# Antibody contacts with a tetratricopeptide repeat protein

The target was a tetratricopeptide repeat protein from Bacillus halotolerans.

Target sequence: MKKGLQDAFKIGKKYLIATFHMNLGIVYRSVGQYDLSIQNLMKALQVFQEEKHIFKSKTLFNLFHVLAQKGEMNKALLYFEQGSAIVLRNNDYEYQAKFKLLKGLYFPMKMFL

Starting antibody Fv, with heavy (HC) and light (LC) chains each numbered sequentially: VH: DVQLQESGPSLVKPSQTLSLTCSVTGDSIIYLSSSWIRKFPGNRLEYMGFVFPDGSKFYNPSLKSRISITRDTSKNQYYLDLNSVTTEDTATYYCANLLYGYWGQGTLVTVSA VL: DIVLTQSPATLSVTPGNSVSLSCRASQSVEDFLHWYQQKSHESPRLLIKYATTLVSGIPSRFSGSGSGTDFTLSINSVETEDFGMYFCQQLYGLLRTFGGGTKLEIK

Predicted complex (target, then binder):
């Protein structure tokens, strides 16, 4: 971990650090550590801010997921709004499907209409 | 640059349907939340509702029985229909994306016999 | 509904002086709060997003602070083009709501 962070200080390695944070965020969500998940996903999002970058939409999806699991539904839907726009723009059909399925799982139909 | 422009009648009779169009340039409405806001005399702003990029909708509960917001993505336009209007619906109507702060210029609609 | 209460309703200031505008939410909106300026016969202009982030192209004399329920828009050294209405708007809930506004006018 310490050596991985040192290598990432080189120019062109900031995306590797962001990818580590994104993956740590996914793992923390899977073990129920929701606040640690969000912290790591937010660090990744700071780097993946370009809308056309595929990891931005992945990071937004995982923020939507962990916030929905944590019960912060309104906040989750803000990341859904942002992420769903990016995956439509980029023709990311895999994550379009993932966003749709996750919304259906955690958010009842009458919340929308 | 994203630009929004409202169009429609400036005068509507009570009990009729108010119908407005928002024309969008600079980006596709597929990638933007499409919302309507109105400003009453006396400067009170009311959020009316919106459409998520995925096409799902949310309406202000105070308007739910009277409001419809629809999109035509091929024309890059979205629409407001407000049924059964009264003089209390007299307001300046804006189309907007509140996530990014894009607003149209506003159109005054007067409801009067 | 999340109610946003802005104070004061009117704020008179001499150009060159600094001012602060208040927005208070009826429940926590975290940092999901925007600040707008609206001049007569114009559409709202986004100044500050997410409580503290200055929008690109907005002068650095504008700043935002706060989180949760208490928010402040600050204008350091007010200029003549700054007079007009200022609104806060929350996007924490699906039902987005606006404050009643603060009118900034020349003293």
């Amino acid at each position: 971990m310490k050596k991985g962070l040192q290598d990432a200080f080189k120019i062109g390695k900031k995306y590797l650090i962001a990818t580590f944070h994104m993956n740590l965020g996914i793992v923390y969500r899977s073990v129920g550590q929701y606040d640690l998940s969000i912290q790591n996903l937010m660090k990744a999002l700071q780097v993946f801010q370009e809308e056309k970058h595929i990891f931005k939409s992945k990071t937004l999806f995982n923020l939507f997921h962990v916030l929905a699991q944590k019960g912060e539904m309104n906040k989750a839907l803000l990341y859904f709004e942002q992420g769903s726009a990016i995956v439509l723009r980029n023709n990311d059909y895999e994550y379009q499907a993932k966003f749709k399925l996750l919304k259906g799982l955690y958010f009842p139909m009458k919340m929308f209409l | 640059d994203v630009q929004l422009q409202e169009s429609g009648p400036s005068l509507v009779k009570p009990s009729q349907t108010l119908s407005l169009t928002c024309s969008v340039t600079g980006d596709s409405i597929i990638y933007l939340s499409s919302s309507w806001i109105r400003k009453f005399p006396g400067n009170r702003l009311e959020y009316m509702g919106f459409v998520f990029p995925d096409g799902s909708k949310f309406y202000n509960p105070s308007l739910k029985s009277r409001i419809s917001i629809t999109r035509d993505t091929s024309k890059n336009q979205y629409y407001l229909d407000l049924n059964s209007v009264t003089t209390e619906d007299t307001a300046t109507y804006y189309c907007a994306n509140l996530l990014y702060g894009y607003w149209g210029q506003g159109t005054l609609v007067t409801v009067s016999a | 509904d999340i109610v946003l209460t802005q104070s004061p309703a009117t704020l008179s200031v001499t150009p060159g002086n600094s001012v602060s505008l208040s927005c208070r939410a009826s429940q926590s909106v975290e940092d999901f709060l925007h600040w707008y300026q609206q001049k007569s016969h114009e559409s709202p202009r986004l100044l500050i997003k997410y409580a503290t982030t200055l929008v690109s192209g907005i002068p650095s004399r504008f700043s935002g602070s706060g989180s949760g329920t208490d928010f402040t828009l600050s204008i350091n050294s007010v200029e003549t083009e700054d007079f007009g209405m200022y609104f806060c708007q929350q996007l924490y809930g699906l039902l987005r709501t606006f404050g009643g506004g603060t009118k900034l006018e020349i003293k």

All structures and all effects of sequence changes were inferred from computational predictions, and none was measured.

## The helical face around target E81

Round 1 changed F to V at HC position 50 and L to F at LC position 91, which, from what the model said, likely had no effect on binding. HC F50 had only grazed target E81, and valine made no steady contact, while LC F91 lay against target L78 as leucine had. HC F52 lost target F80. The starting design remained the template, the best design so far.

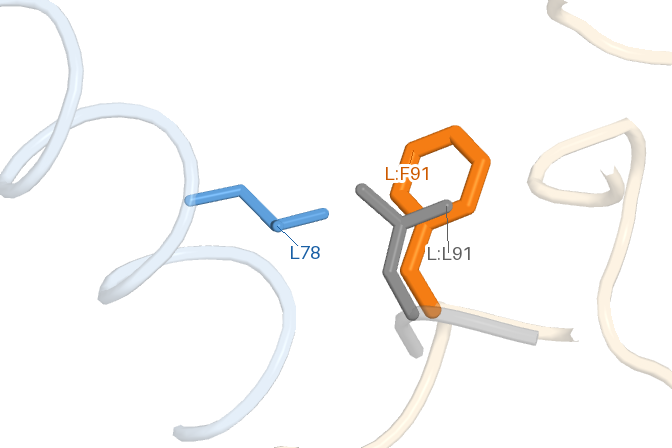
L to F at LC position 91 beside target L78, with the old side chain gray, the new one orange and target residues blue. The close-ups each come from a single predicted structure, whose polar contacts are dashed; the text counts only contacts that most of the models share.

Round 2 changed S to Q at HC position 33 and F to Y at HC position 52. As far as predicted binding went, the pair was severely detrimental and was dropped. HC S33 had hydrogen-bonded to target E81, and HC F52 had rested on target F80, E81 and F112. The variant could not be placed reliably, so crowding by the larger side chains was only a possible explanation.

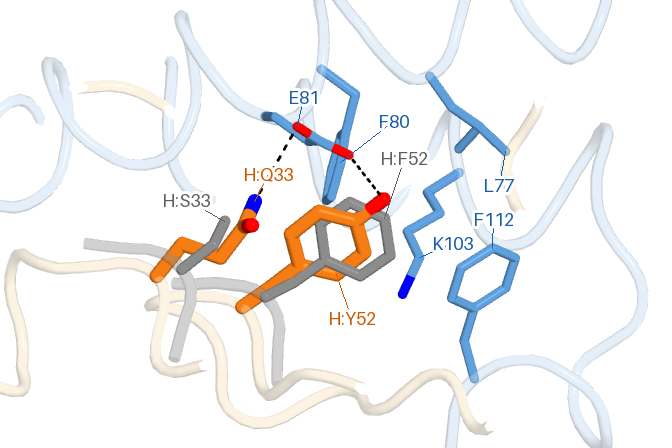
S to Q at HC position 33 and F to Y at HC position 52, with target L77, F80, E81, K103 and F112.

## The flanks at target N74 and L88

Once round 3 introduced I to K at HC position 30 and G to H at LC position 93, the predicted interaction strengthened. Lysine gave up most of the isoleucine's contact with target L88, but histidine supplied a side chain against target N74, which glycine had scarcely reached. LC F32 gained target Y79, LC Y92 gained target K75, and the LC L94 backbone hydrogen-bonded to target N74. Closer seating of the light chain plausibly explained the gain, and both edits entered the template.

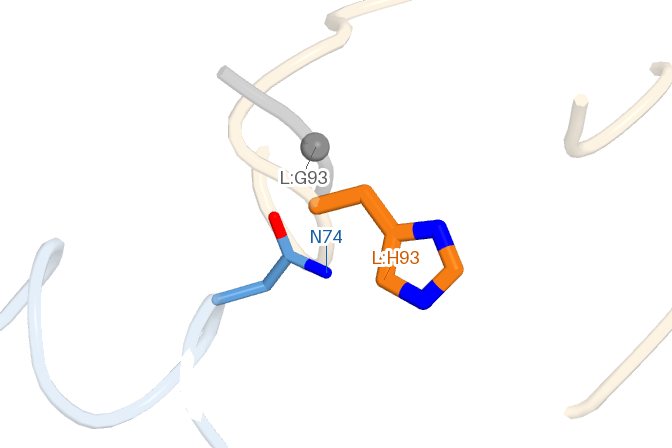
G to H at LC position 93 beside target N74.

Round 4 changed P to T at HC position 53, F to L at LC position 32 and H to E at LC position 93. The model suggested that binding was essentially unaffected. Threonine traded contact with target A85 for a hydrogen bond to target S84, leucine met target K75 and L78 instead of L78 and Y79, and glutamate largely released target N74. LC Y92 lost target K75, and LC R96 lost its salt bridge to target E81. Gains and losses may have cancelled, and the template stood.

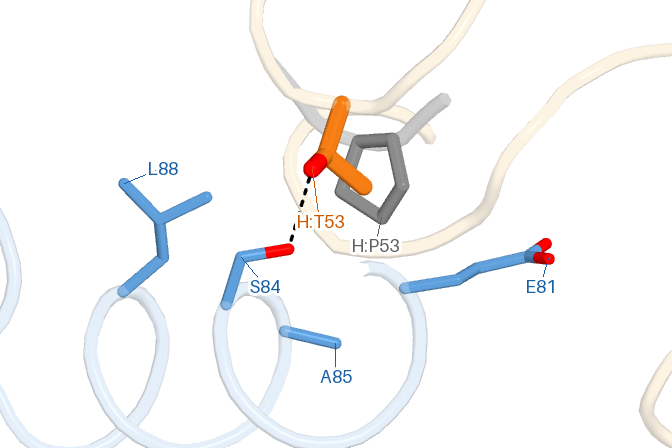
P to T at HC position 53, with target E81, S84, A85 and L88.

## The helical face and the edge at target K103

Round 5 changed S to F at HC position 33, S to R at HC position 56 and F to Y at LC position 32. For predicted binding, the set was highly detrimental and was discarded. No dependable complex emerged. Phenylalanine could not reproduce the serine's hydrogen bond to target E81, and arginine brought positive charge where serine had bonded to target K103. Either could have mattered, as could the added hydroxyl near target L78 and Y79.

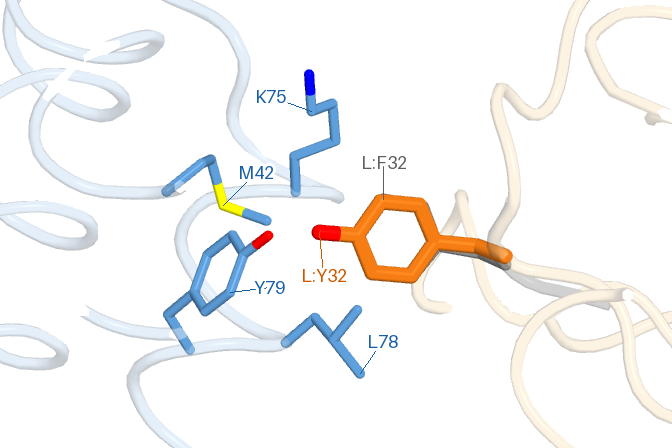
F to Y at LC position 32, laid onto the template's pose, with target M42, K75, L78 and Y79.

Once round 6 introduced S to D at HC position 56 and D to K at LC position 31, the modelled interaction persisted much as before. Aspartate formed a salt bridge to target K103 in place of the serine's hydrogen bond but lost target F112, apparently an even exchange. Neither residue at LC position 31 engaged the target steadily. LC H93 gained a hydrogen bond to target N74, but the template was retained.

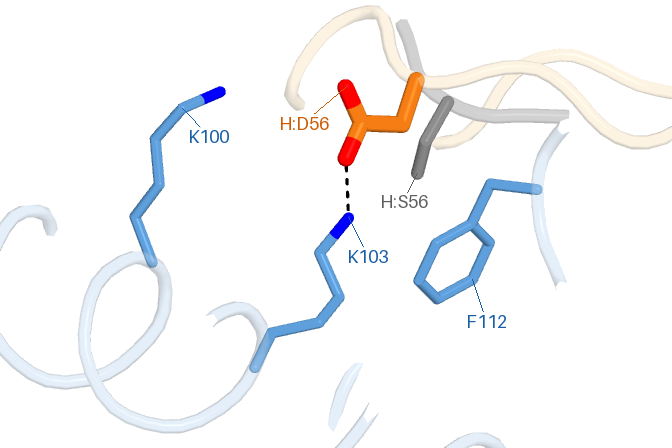
S to D at HC position 56, with target K100, K103 and F112.

Round 7 changed L to P at HC position 99 and E to D at LC position 30, which by the model's account likely diminished binding. Leucine in CDR-H3 had covered target E81 and Q82, whereas proline hardly reached E81. The shorter aspartate kept the salt bridge to target K75 but no longer lay along its side chain, and LC L94 lost its backbone bond to target N74. Both edits seemed to sacrifice reach, and neither was kept.

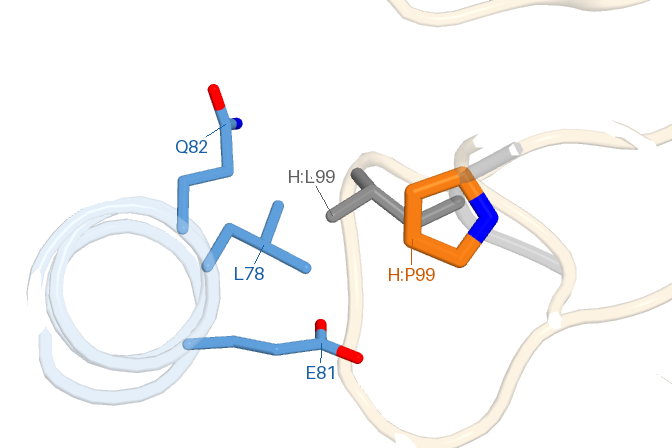
L to P at HC position 99, with target L78, E81 and Q82.

## Hydrophobic contacts at target L77, L78 and L88

Round 8 changed F to L at HC position 50 and F to L at LC position 32. In terms of predicted binding, the pair was beneficial and joined the template. HC position 50 still only brushed target E81. LC L32 held target L78 but released Y79, and LC Y92 loosened from target K75. These losses did not explain the improvement, although smaller side chains might have eased the fit.

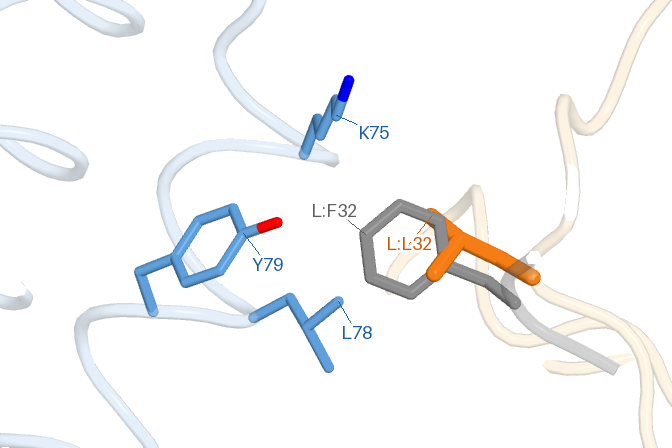
F to L at LC position 32, with target K75, L78 and Y79.

Once round 9 introduced Y to F at HC position 31, Y to W at LC position 92 and L to I at LC position 94, the computed interaction grew stronger. Phenylalanine preserved the contacts with target L88 and R89. The broad tryptophan ring settled against target K75, which tyrosine had only skimmed, and isoleucine reached target N74 as well as L77. LC H93 also hydrogen-bonded to target N74. The new contacts pointed toward CDR-L3, though no edit was isolated, and all three were carried forward.

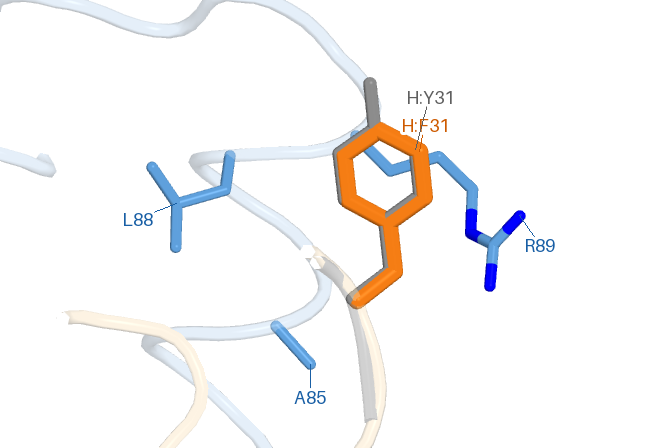
Y to F at HC position 31, with target A85, L88 and R89.

Round 10 changed L to A at HC position 50 and I to L at LC position 94. According to the model, this likely diminished binding greatly. Alanine made no steady contact, and leucine kept target L77 but exchanged N74 for M111 and F112. HC S33 sat less snugly on target E81, and HC F52 lost target F80, suggesting that alanine was too small to support its neighbours. The template stood.

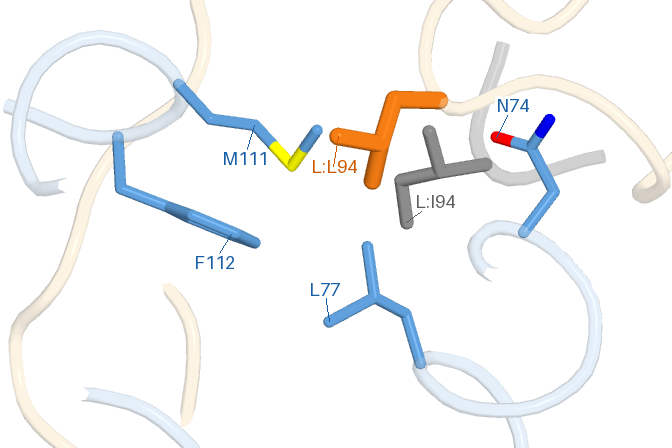
I to L at LC position 94, with target N74, L77, M111 and F112.

Round 11 changed W to D at LC position 92 and, again, I to L at LC position 94. Where predicted binding was concerned, this was detrimental and was not adopted. Aspartate replaced the ring's contact with a salt bridge to target K75. Leucine touched only target L77, and LC H93 lost its hydrogen bond to target N74. Both returns to leucine thus weakened the modelled hold on target N74, though each had a companion edit.

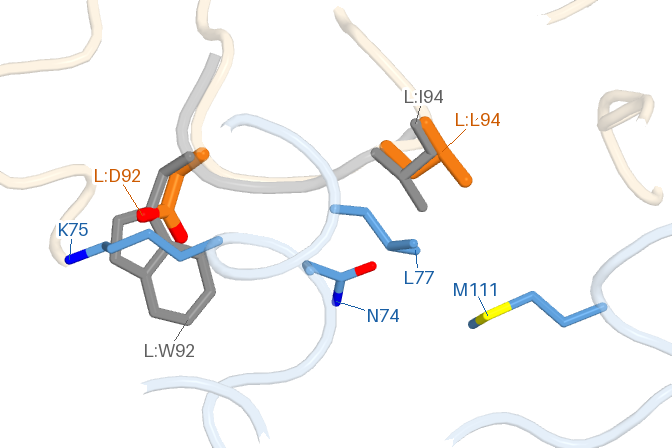
W to D at LC position 92 and I to L at LC position 94, with target N74, K75, L77 and M111.

## The helix from target L78 to R89

Once round 12 introduced F to Y at HC position 31 and P to T at HC position 53, the predicted interaction remained about the same. Either ring lay against target L88 and R89, suggesting that the hydroxyl mattered little. Threonine retained target A85 and added a hydrogen bond to target S84, while LC L91 moved closer to target L78. The template was left unchanged.

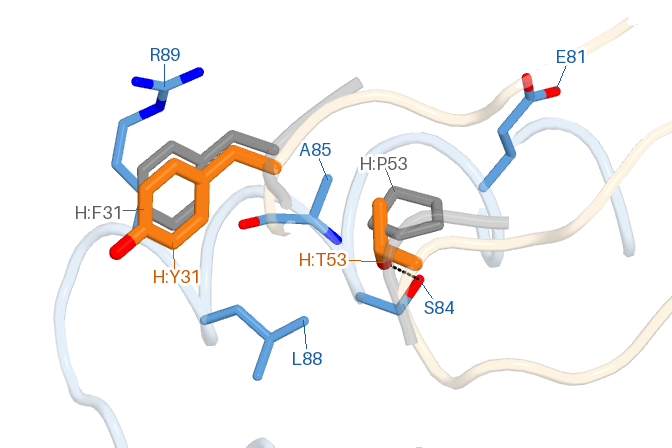
F to Y at HC position 31 and P to T at HC position 53, with target E81, S84, A85, L88 and R89.

Round 13 changed F to Y at HC position 31, K to P at HC position 57 and L to Y at LC position 91, which the model indicated likely reduced binding. HC Y31 kept the ring's contacts, and proline, like lysine, only grazed target F112. LC Y91 pressed on target L78 and hydrogen-bonded to target E81, but HC L99 lost E81. The new tyrosine may have displaced that leucine, or proline may have strained CDR-H2. The set was dropped.

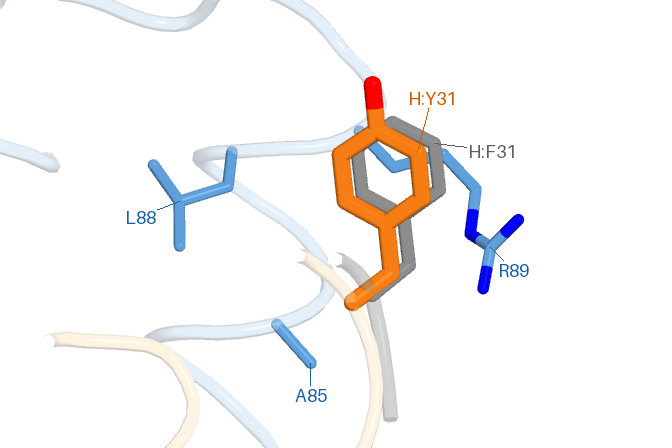
F to Y at HC position 31, with target A85, L88 and R89.

## The polar sites at target N74, R89 and K103

Round 14 changed D to E at HC position 27 and H to Y at LC position 93. For binding the target, the pair was predicted to be strongly detrimental, and it was set aside. Glutamate preserved the salt bridge to target R89. Tyrosine still touched target N74 but lacked the histidine's hydrogen bond, and LC I94 lost N74 too. These modest changes only partly explained so large a decline.

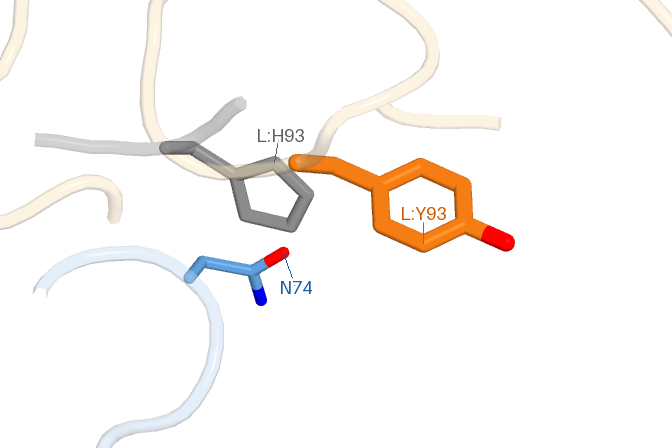
H to Y at LC position 93 beside target N74.

Once round 15 introduced S to Y at HC position 56 and L to F at LC position 32, the modelled interaction weakened sharply. Tyrosine lay against target K103 and F112 without the serine's hydrogen bond, and HC D54 lost its salt bridge to K103. Phenylalanine added target K75 to its contact with L78. The extra bulk apparently could not replace the polar bonds, and the template stood.

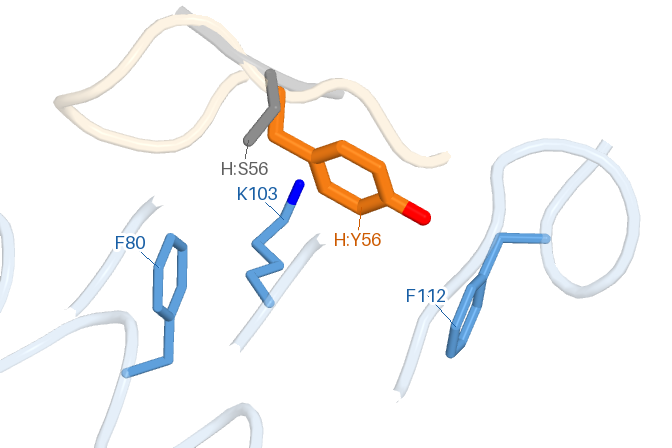
S to Y at HC position 56, with target F80, K103 and F112.

Round 16 changed P to Y at HC position 53 and L to D at LC position 91, which, from what the model said, likely lowered binding. Tyrosine left target A85 for F80, S84 and L88, while aspartate placed a charge near hydrophobic target L78. LC H93 gained target K75 and LC I94 gained L78, but the light chain lost its salt bridge to target K75, its histidine bond to N74 and the contact of LC L32 with L78. This suggested a shifted fit, and neither edit was kept.

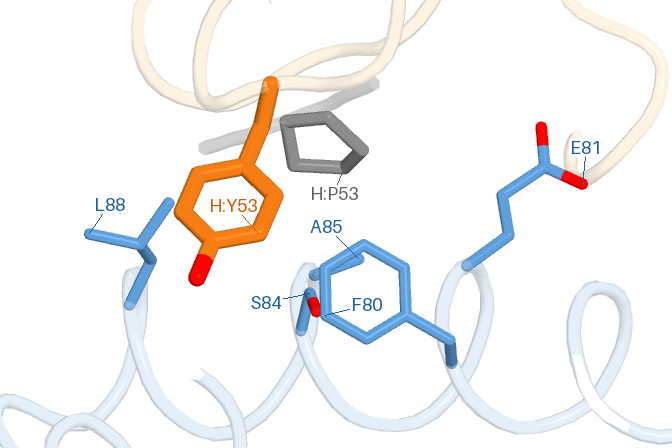
P to Y at HC position 53, with target F80, E81, S84, A85 and L88.

Round 17 changed F to D at HC position 31 and Y to H at HC position 59. As far as computed binding went, the pair was very detrimental and was discarded. Aspartate touched target R89 and hydrogen-bonded to its backbone but abandoned target L88, which both aromatic residues had covered. HC position 59 lost a faint contact with target L113. Uncovering the hydrophobic leucine at target position 88 seemed the likelier cause.

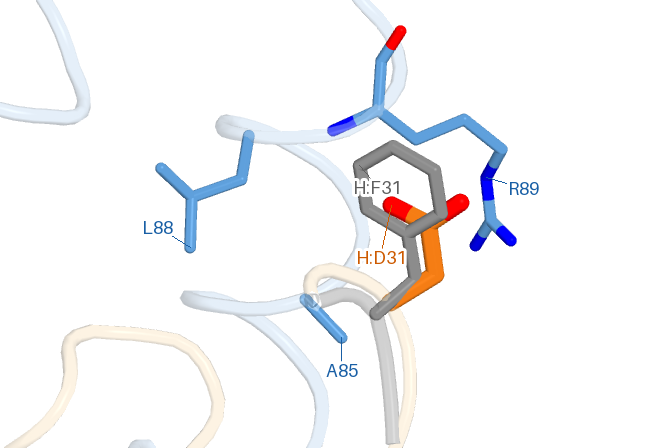
F to D at HC position 31, with target A85, L88 and R89.

Once round 18 introduced D to Y at HC position 54 and H to S at LC position 93, the predicted interaction weakened greatly. Tyrosine spread across target F80, S84, L88 and K100 and hydrogen-bonded to the target Q96 backbone, but forfeited the salt bridge to target K103. Serine scarcely reached target N74, which LC I94 also lost. Broader contact apparently did not compensate for two lost polar anchors, and the template stood.

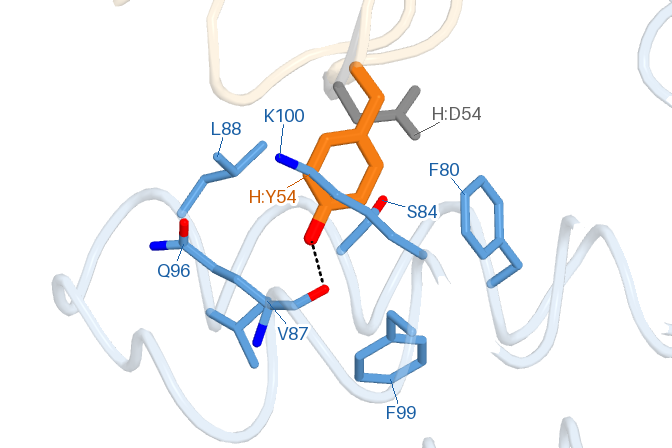
D to Y at HC position 54, with target F80, S84, V87, L88, Q96, F99 and K100.

## The interface as a whole

The best design was the template from round 9, carrying HC K30, F31 and L50 and LC L32, W92, H93 and I94. It had a confidently modelled interface and was predicted to bind far better than the start.

Final sequence: VH: DVQLQESGPSLVKPSQTLSLTCSVTGDSIKFLSSSWIRKFPGNRLEYMGLVFPDGSKFYNPSLKSRISITRDTSKNQYYLDLNSVTTEDTATYYCANLLYGYWGQGTLVTVSA VL: DIVLTQSPATLSVTPGNSVSLSCRASQSVEDLLHWYQQKSHESPRLLIKYATTLVSGIPSRFSGSGSGTDFTLSINSVETEDFGMYFCQQLWHILRTFGGGTKLEIK

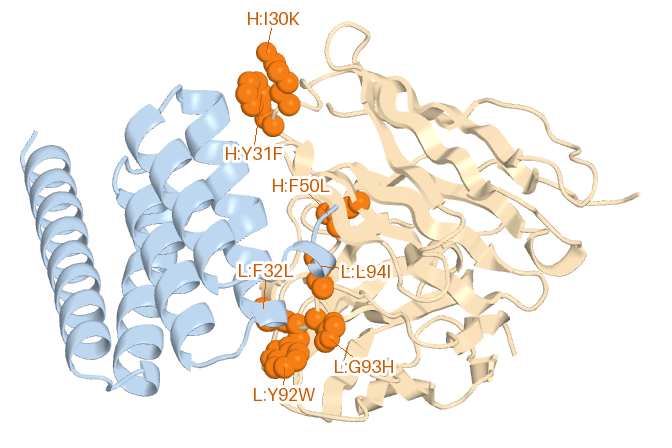
The final complex, with the target pale blue, the binder pale orange and side chains differing from the start as orange spheres.

Because edits always came in groups, preferences at single positions remained inferences. At the centre, the predictions favoured surrounding target E81 with a small hydrogen-bonding serine at HC position 33, the positive LC R96, and the hydrophobic HC F52 and L99. On one flank, they favoured an aromatic ring at HC position 31 over target L88 and R89, with HC D27 pairing with that arginine. Target K103 was best served by the acidic HC D54 and a small serine or aspartate at HC position 56.

On the other flank, the predictions favoured LC H93 and I94 around target N74 and L77, LC W92 and E30 against target K75, and leucine at LC position 32 on target L78. Leucine also suited the supporting HC position 50. They argued against bulk at HC positions 33, 53, 54 and 56, against alanine at HC position 50 or proline at HC position 99, and against replacing hydrophobic side chains with aspartate at HC position 31 or LC positions 91 and 92.